Researcher: A histidine flanked by two prolines marks this site on an antibiotic biosynthesis monooxygenase from Actinomycetes. The binder is a 75-residue miniprotein.

The target sequence is MIARVAVWEPMPDDDRDWVLEAAAGVPGVHGAYHLVDPATGNGLSIAFFEDETAASAAREAIMERAKEIGWHDVPHPGPSSETKYQVMRRT

The starting binder is GEIEEIKKIIKFLVENADSEDKREALKQFLDIVKKLEKLGGLTKEEVLYYAKRWLKPQNPGAYEDFMKLIKKAEQ

In silico complex, binder last:
């Protein structure tokens, strides 16, 4: 199991539920969350995948949905960082 | 409404830009705002986010001119 973690600068409320919905339809996605630090507004996106194949498929599904709704036509600012982790332990 | 007023400010800045680089950056920023509007639910806060994250890196002077007029309109 792997996790992808993206750190975001503070941004306004948005309706990015379509991102989670597109990923959720992909086999091997085990959860996706977007967290906001209420003190700073900083964002943290975390998603869990069975393996790299699932992670790649989820990214492709998100990109395909972005094209369908016209999201890809705007130069959206990206995260400050994006890091992949191996899940070593969980309860 | 509020987004129409912001687009008017951007159009004014395009017409009165003191350099071709600034004019081009402001034209592209207006196009971005129009595209965001088509996605639906665009707010002033969202426009200001793109001004800071996109317009400022493209042309800091254009960003400063835009923010001056935005702040003036808030008074």
């Amino acid at each position: 199991m792997i996790a992808r973690v993206a750190v975001w600068e503070p941004m306004p409320d948005d309706d990015r539920d379509w991102v989670l919905e597109a990923a959720a339809g992909v086999p091997g996605v085990h959860g996706a969350y977007h967290l906001v630090d209420p003190a700073t507004g900083n964002g943290l996106s975390i998603a869990f995948f069975e393996d790299e194949t699932a992670a790649s498929a989820a990214r492709e599904a998100i990109m395909e949905r972005a094209k369908e709704i016209g999201w890809h036509d705007v130069p959206h600012p990206g995260p400050s960082s994006e890091t992949k982790y191996q899940v070593m332990r969980r309860t | 409404g509020e987004i129409e007023e912001i687009k008017k400010i951007i159009k004014f800045l395009v017409e009165n830009a003191d350099s071709e680089d600034k004019r081009e950056a402001l034209k592209q920023f207006l196009d971005i705002v129009k595209k965001l509007e088509k996605l639906g639910g665009l707010t002033k806060e969202e426009v200001l986010y793109y001004a800071k994250r996109w317009l400022k890196p493209q042309n800091p002077g254009a960003y400063e001119d835009f923010m001056k007029l935005i702040k003036k309109a808030e008074q």

What kind of evidence do we have?

Modeller: The structures are computed and the changes in binding are estimated from them, with nothing checked by experiment. Each variant is compared with the parent, meaning the best design up to that point.

Researcher: What does I32Y do, in the binder's second helix?

Modeller: The modelled interaction gets weaker. The binder's Ile32 rests against the target's Pro75, and with tyrosine there is no reliable binding pose. The longer, polar-tipped ring may not fit where a compact aliphatic side chain does.

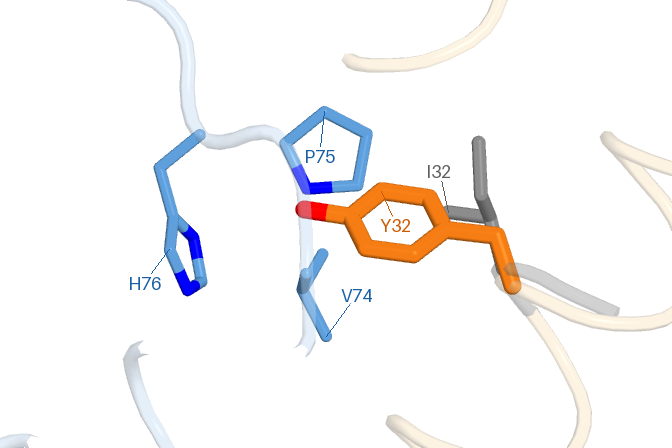
I32Y overlaid on the parent's pose near the target's Val74, Pro75 and His76, with the old side chain gray, the new one orange and target residues blue. These views use one predicted model apiece and draw its polar contacts as dashes; a bond that most other predictions lack is treated as absent in the text.

Researcher: And L36N, one turn along?

Modeller: It underperforms in silico. Leu36 makes a hydrophobic contact with the target's Val74, and the variant cannot be placed with confidence. A polar amide is probably a poor partner for valine's methyl groups.

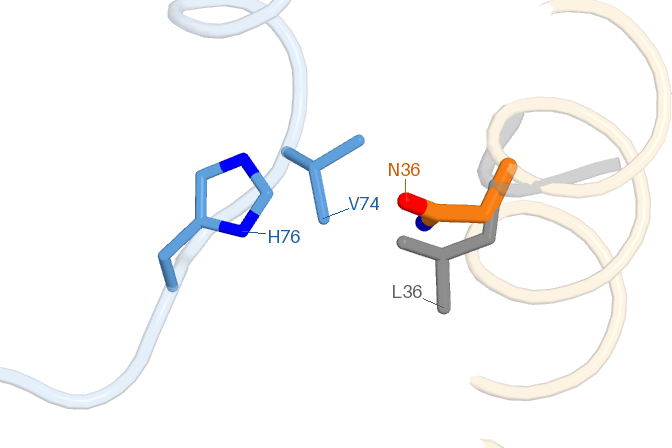
L36N overlaid on the parent's pose, beside the target's Val74 and His76.

Researcher: How does Y50L fare, in the third helix?

Modeller: The predicted interaction weakens. The binder's Tyr50 hydrogen-bonds to the target's His76 and lies against both that residue and Pro77. Leucine has neither the ring nor the hydroxyl, which may be why no dependable pose emerges.

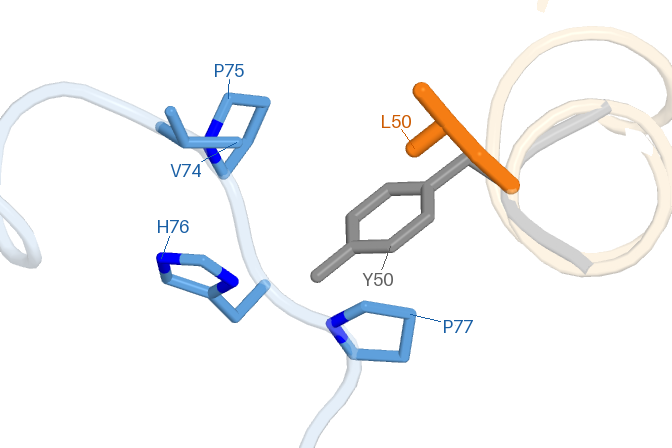
Y50L overlaid on the parent's pose, along the target's Val74 to Pro77.

Researcher: What about its neighbour, with Y49N?

Modeller: This variant underperforms the parent in silico. Tyr49 spans two target loops, touching Met11 and Pro12 in one and Pro77 in the other. Asparagine is likely too short and polar to bridge them, and the binding pose becomes uncertain.

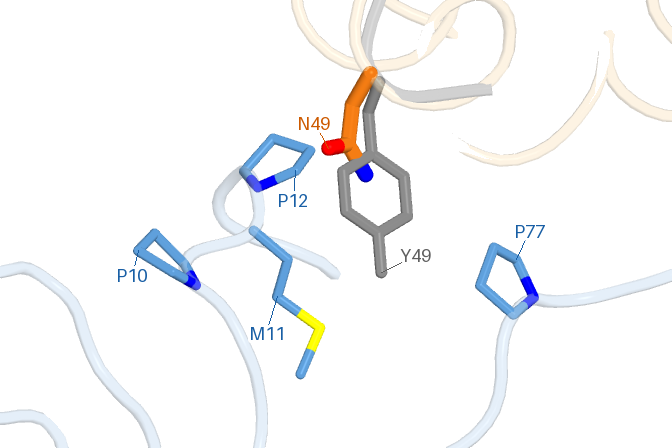
Y49N overlaid on the parent's pose, with the target's Pro10, Met11, Pro12 and Pro77.

Researcher: Suppose position 36 takes a ring, as in L36Y?

Modeller: The modelled interaction is weaker. Leucine's contact with the target's Val74 gives way to a complex with no trustworthy arrangement. Taken with asparagine, this suggests the spot suits a nonpolar side chain of moderate size.

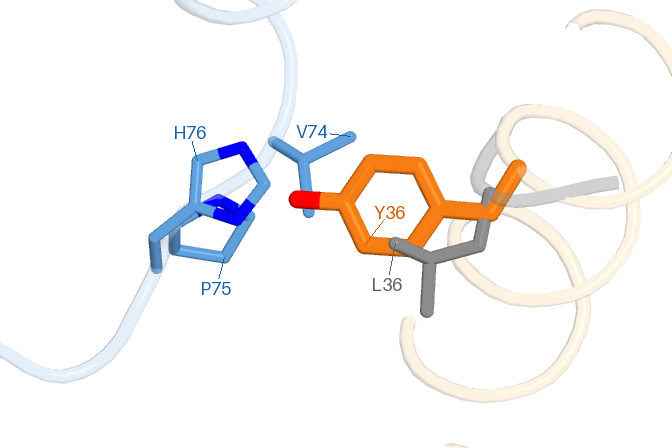
L36Y overlaid on the parent's pose, near the target's Val74, Pro75 and His76.

Researcher: What happens with E45L, in the third helix?

Modeller: In silico, it is about level with the parent. Leucine touches the target's Pro12 just as Glu45 does. A salt bridge also appears between the binder's Lys52 and the target's Glu9, without any net benefit.

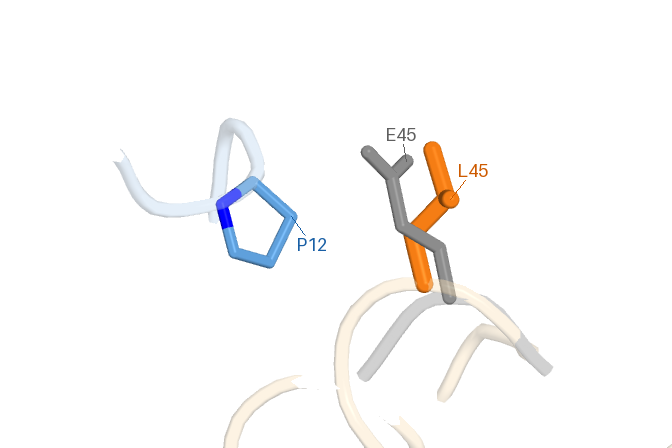
E45L beside the target's Pro12.

Researcher: And R53F, further along that helix?

Modeller: The modelled interaction hardly changes. Arg53 forms a salt bridge with the target's Glu9 and touches Pro77, whereas phenylalanine gives up Glu9 and lies against His76 and Pro77. Elsewhere, the binder's Glu46 gains a salt bridge to the target's Arg16, while the binder's Leu39 loses contact with the target's Gly70. The gains and losses may simply cancel.

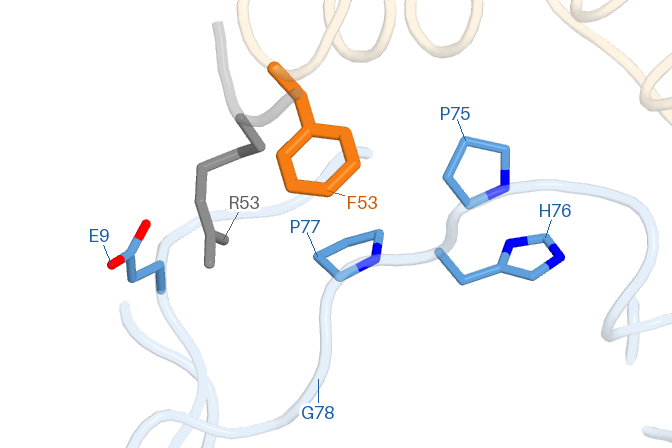
R53F with the target's Glu9 and Pro75 to Gly78.

Researcher: What comes of E45Q?

Modeller: It performs much like the parent in silico. Gln45 only grazes the target's Pro12, where glutamate rests against it. In this parent, neither the charge nor that contact appears to count for much.

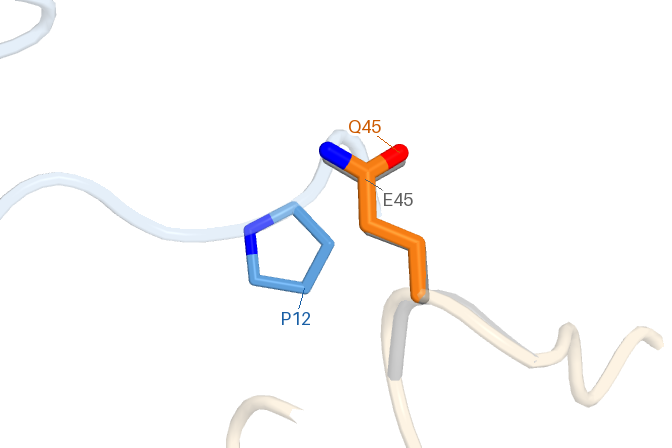
E45Q next to the target's Pro12.

Researcher: How about R53W?

Modeller: The modelled interaction gets much stronger, and this variant becomes the parent. Trp53 gives up arginine's salt bridge to the target's Glu9 but extends across Pro75, His76 and Pro77. The binder's Tyr50 gains a hydrogen bond to the backbone of Pro75. It stops packing against His76 while keeping its hydrogen bond there, and the binder's Leu39 loses the target's Gly70.

Proline rings pair well with aromatic faces, but phenylalanine brings no gain, so aromaticity alone is not enough. Tryptophan's broader surface, which also reaches Pro75, plausibly makes the difference.

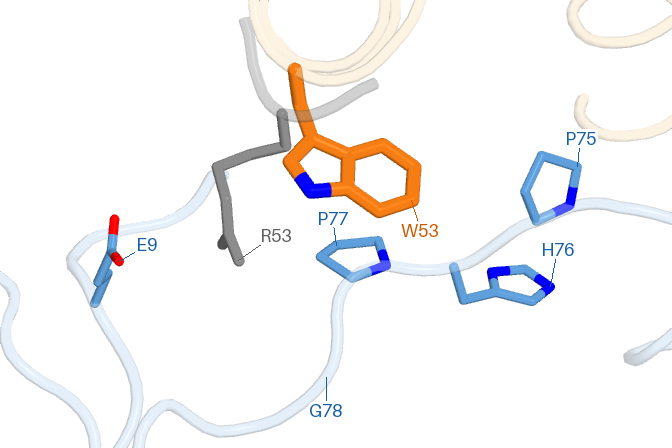
R53W with the target's Glu9 and Pro75 to Gly78.

Researcher: What does G1S do, at the binder's N-terminus?

Modeller: It outperforms the parent in silico and is carried forward alongside Trp53. Neither glycine nor serine makes lasting contact with the target, so the interface contacts do not explain the gain.

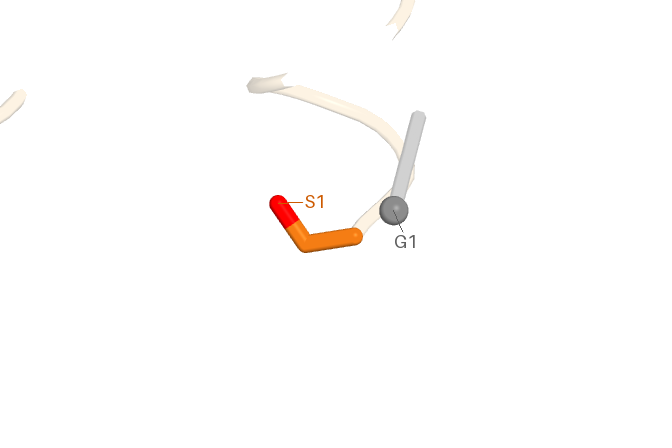
G1S, with no target residue near enough to be drawn.

Researcher: And E45W on this parent?

Modeller: Here the modelled interaction is far weaker. Trp45 touches the target's Pro12, as glutamate does, but the binder's Tyr50 loses its contact with the target's Pro77. The bulky ring may shift how the third helix sits.

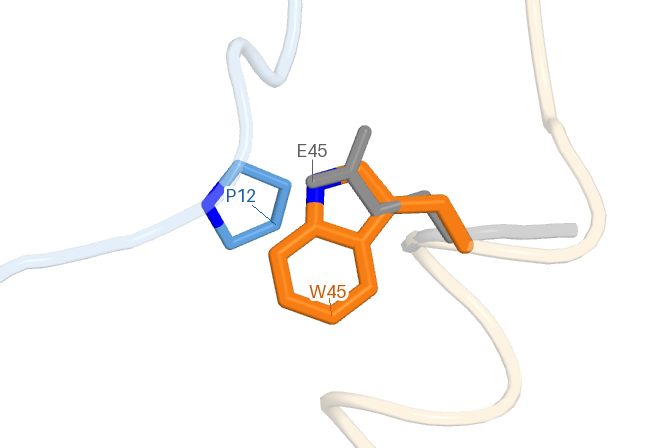
E45W beside the target's Pro12.

Researcher: How does E45L behave now that the parent has Ser1 and Trp53?

Modeller: It underperforms in silico, although it is neutral in the starting design. Leu45 now only brushes the target's Pro12. That alone is a thin explanation, since glutamine loosens the same contact in the starting design at no cost. The effect of a replacement evidently can depend on the rest of the binder.

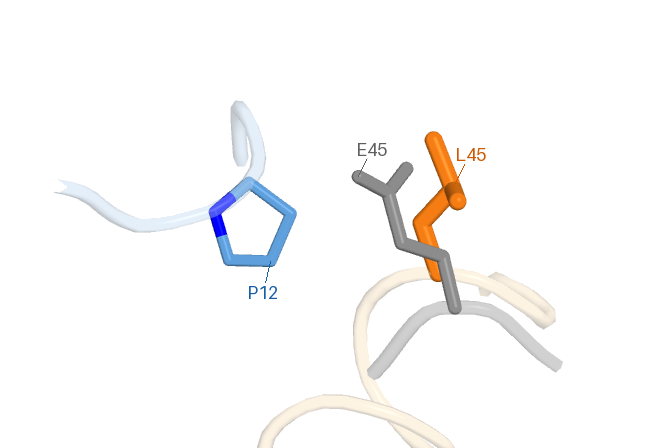
E45L in the Ser1, Trp53 parent, near the target's Pro12.

Researcher: What is the result of Y50F?

Modeller: The predicted interaction weakens sharply. In this parent, Tyr50 hydrogen-bonds to the target's His76 and the backbone of Pro75, and leans on Pro77. Phenylalanine keeps the ring and lacks only the hydroxyl, yet no convincing pose remains. That points to the hydroxyl's hydrogen bonding as an anchor.

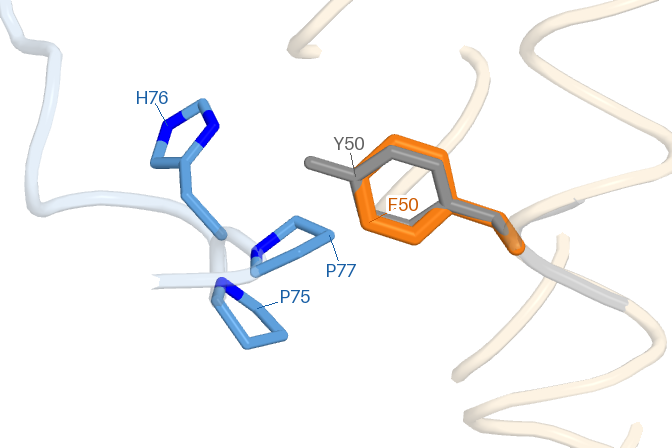
Y50F overlaid on the parent's pose, with the target's Pro75, His76 and Pro77.

Researcher: What about E46I, a turn earlier in the helix?

Modeller: The in silico result is essentially unchanged. Like Glu46, isoleucine touches the target's Pro12 and Asp14. The binder's Tyr50 regains its packing against the target's His76, but the parent stays as it is.

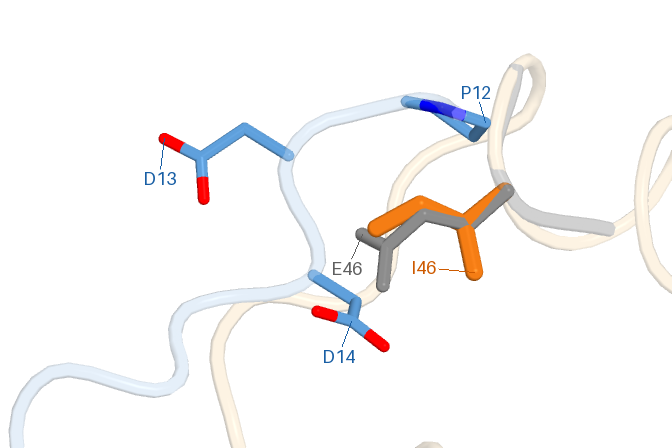
E46I with the target's Pro12, Asp13 and Asp14.

Researcher: And L36N in the present parent?

Modeller: It underperforms by a wide margin in silico. Leu36 still sits against the target's Val74, and asparagine again leaves the pose unresolved. Trp53 apparently cannot make up for losing this hydrophobic contact on the second helix.

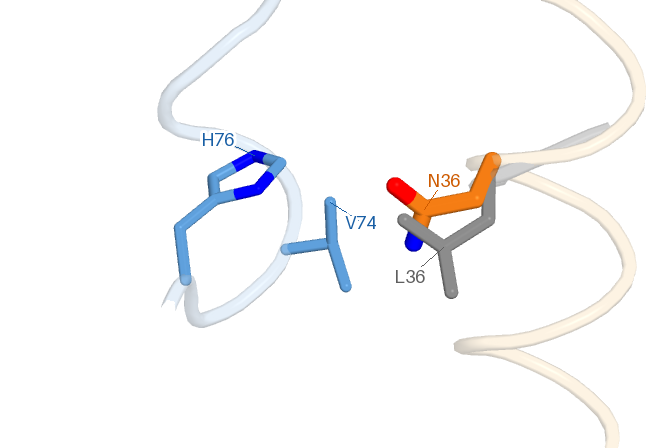
L36N overlaid on the Ser1, Trp53 parent's pose, beside the target's Val74 and His76.

Researcher: How does Y50L do in this background?

Modeller: The modelled interaction becomes much weaker. Leucine's side chain cannot reproduce tyrosine's hydrogen bonds to the target's Pro75 backbone and His76, and the variant has no reliable placement. As with phenylalanine, hydrophobic bulk seems insufficient.

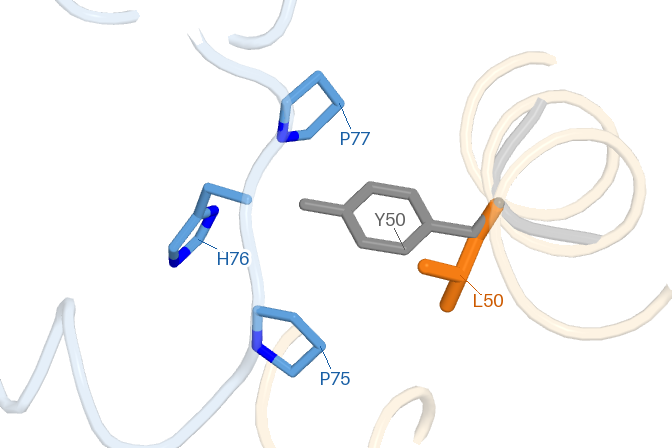
Y50L overlaid on the Ser1, Trp53 parent's pose, with the target's Pro75, His76 and Pro77.

Researcher: What if that position is polar, with Y50D?

Modeller: It heavily underperforms the parent in silico, and its pose is uncertain too. Aspartate can accept hydrogen bonds, but it is short, has no ring to lay on the target's Pro77, and normally cannot donate to the backbone carbonyl of Pro75. The position appears to need tyrosine's particular combination of reach and hydroxyl.

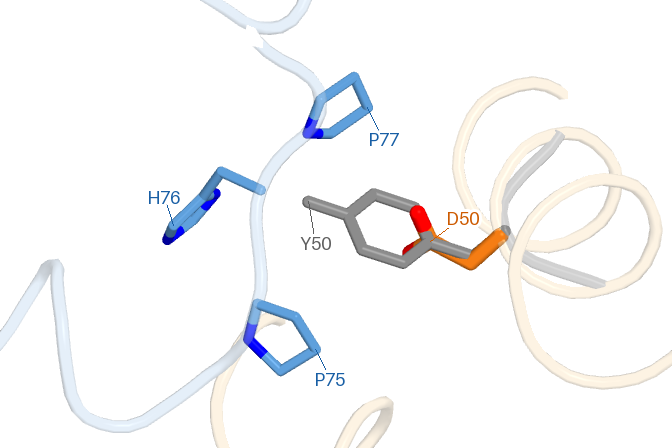
Y50D overlaid on the parent's pose, with the target's Pro75, His76 and Pro77.

Researcher: And E46L?

Modeller: The modelled interaction gets stronger, so this replacement is kept. Leu46 touches the target's Pro12 and Asp14, the same partners as glutamate. Removing a negative charge beside the acidic run from Asp13 to Asp15 could help, but isoleucine does that too without a gain. Leucine's shape or its greater preference for helices may be what counts, though the contacts do not distinguish the two residues.

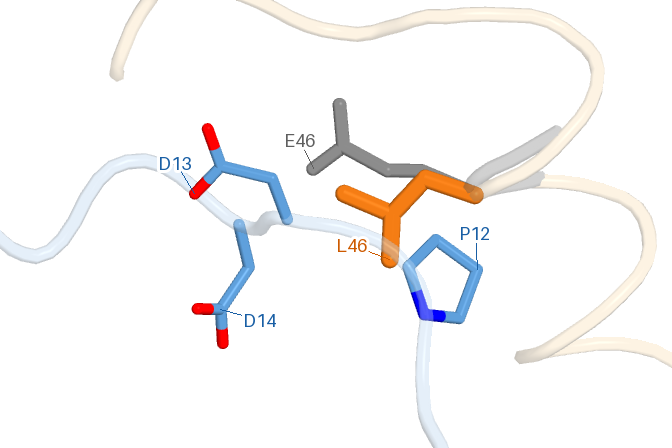
E46L with the target's Pro12, Asp13 and Asp14.

Researcher: Which design comes out best overall?

Modeller: The one combining G1S, E46L and R53W. It far outperforms the starting binder in silico, and its interface is predicted with confidence.

Its sequence is SEIEEIKKIIKFLVENADSEDKREALKQFLDIVKKLEKLGGLTKELVLYYAKWWLKPQNPGAYEDFMKLIKKAEQ

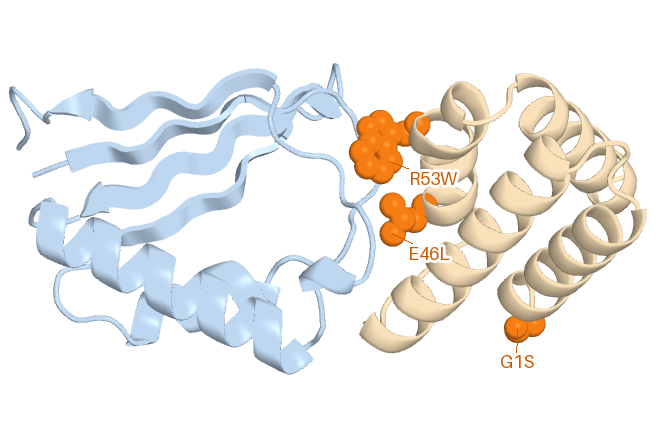
The final complex, with the target pale blue, the binder pale orange and side chains that differ from the start as orange spheres.

Researcher: So what does this target want from a binder?

Modeller: The predictions favor covering the target's loop from Val74 to Pro77 with well-fitted nonpolar and aromatic side chains. On the binder's third helix, that means tryptophan at 53 across Pro75, His76 and Pro77, and tyrosine at 50 for hydrogen bonds to His76 and the Pro75 backbone. Tyr49 links Pro77 to the target's Met11 and Pro12, and leucine is favored at 46, against Pro12 and Asp14.

On the second helix, the models favor aliphatic Ile32 and Leu36 against the target's Val74 and Pro75. The binder's Lys35, Leu39 and Trp54 also make contact, but no variant tests them. Serine is preferred at position 1 for reasons the interface does not reveal.

The predictions argue against tyrosine at 32 or 36, asparagine at 36 or 49, and phenylalanine, leucine or aspartate at 50. In the improved binder, they also favor keeping Glu45 over leucine and especially over tryptophan, so extra hydrophobic surface is expected to help only where it fits.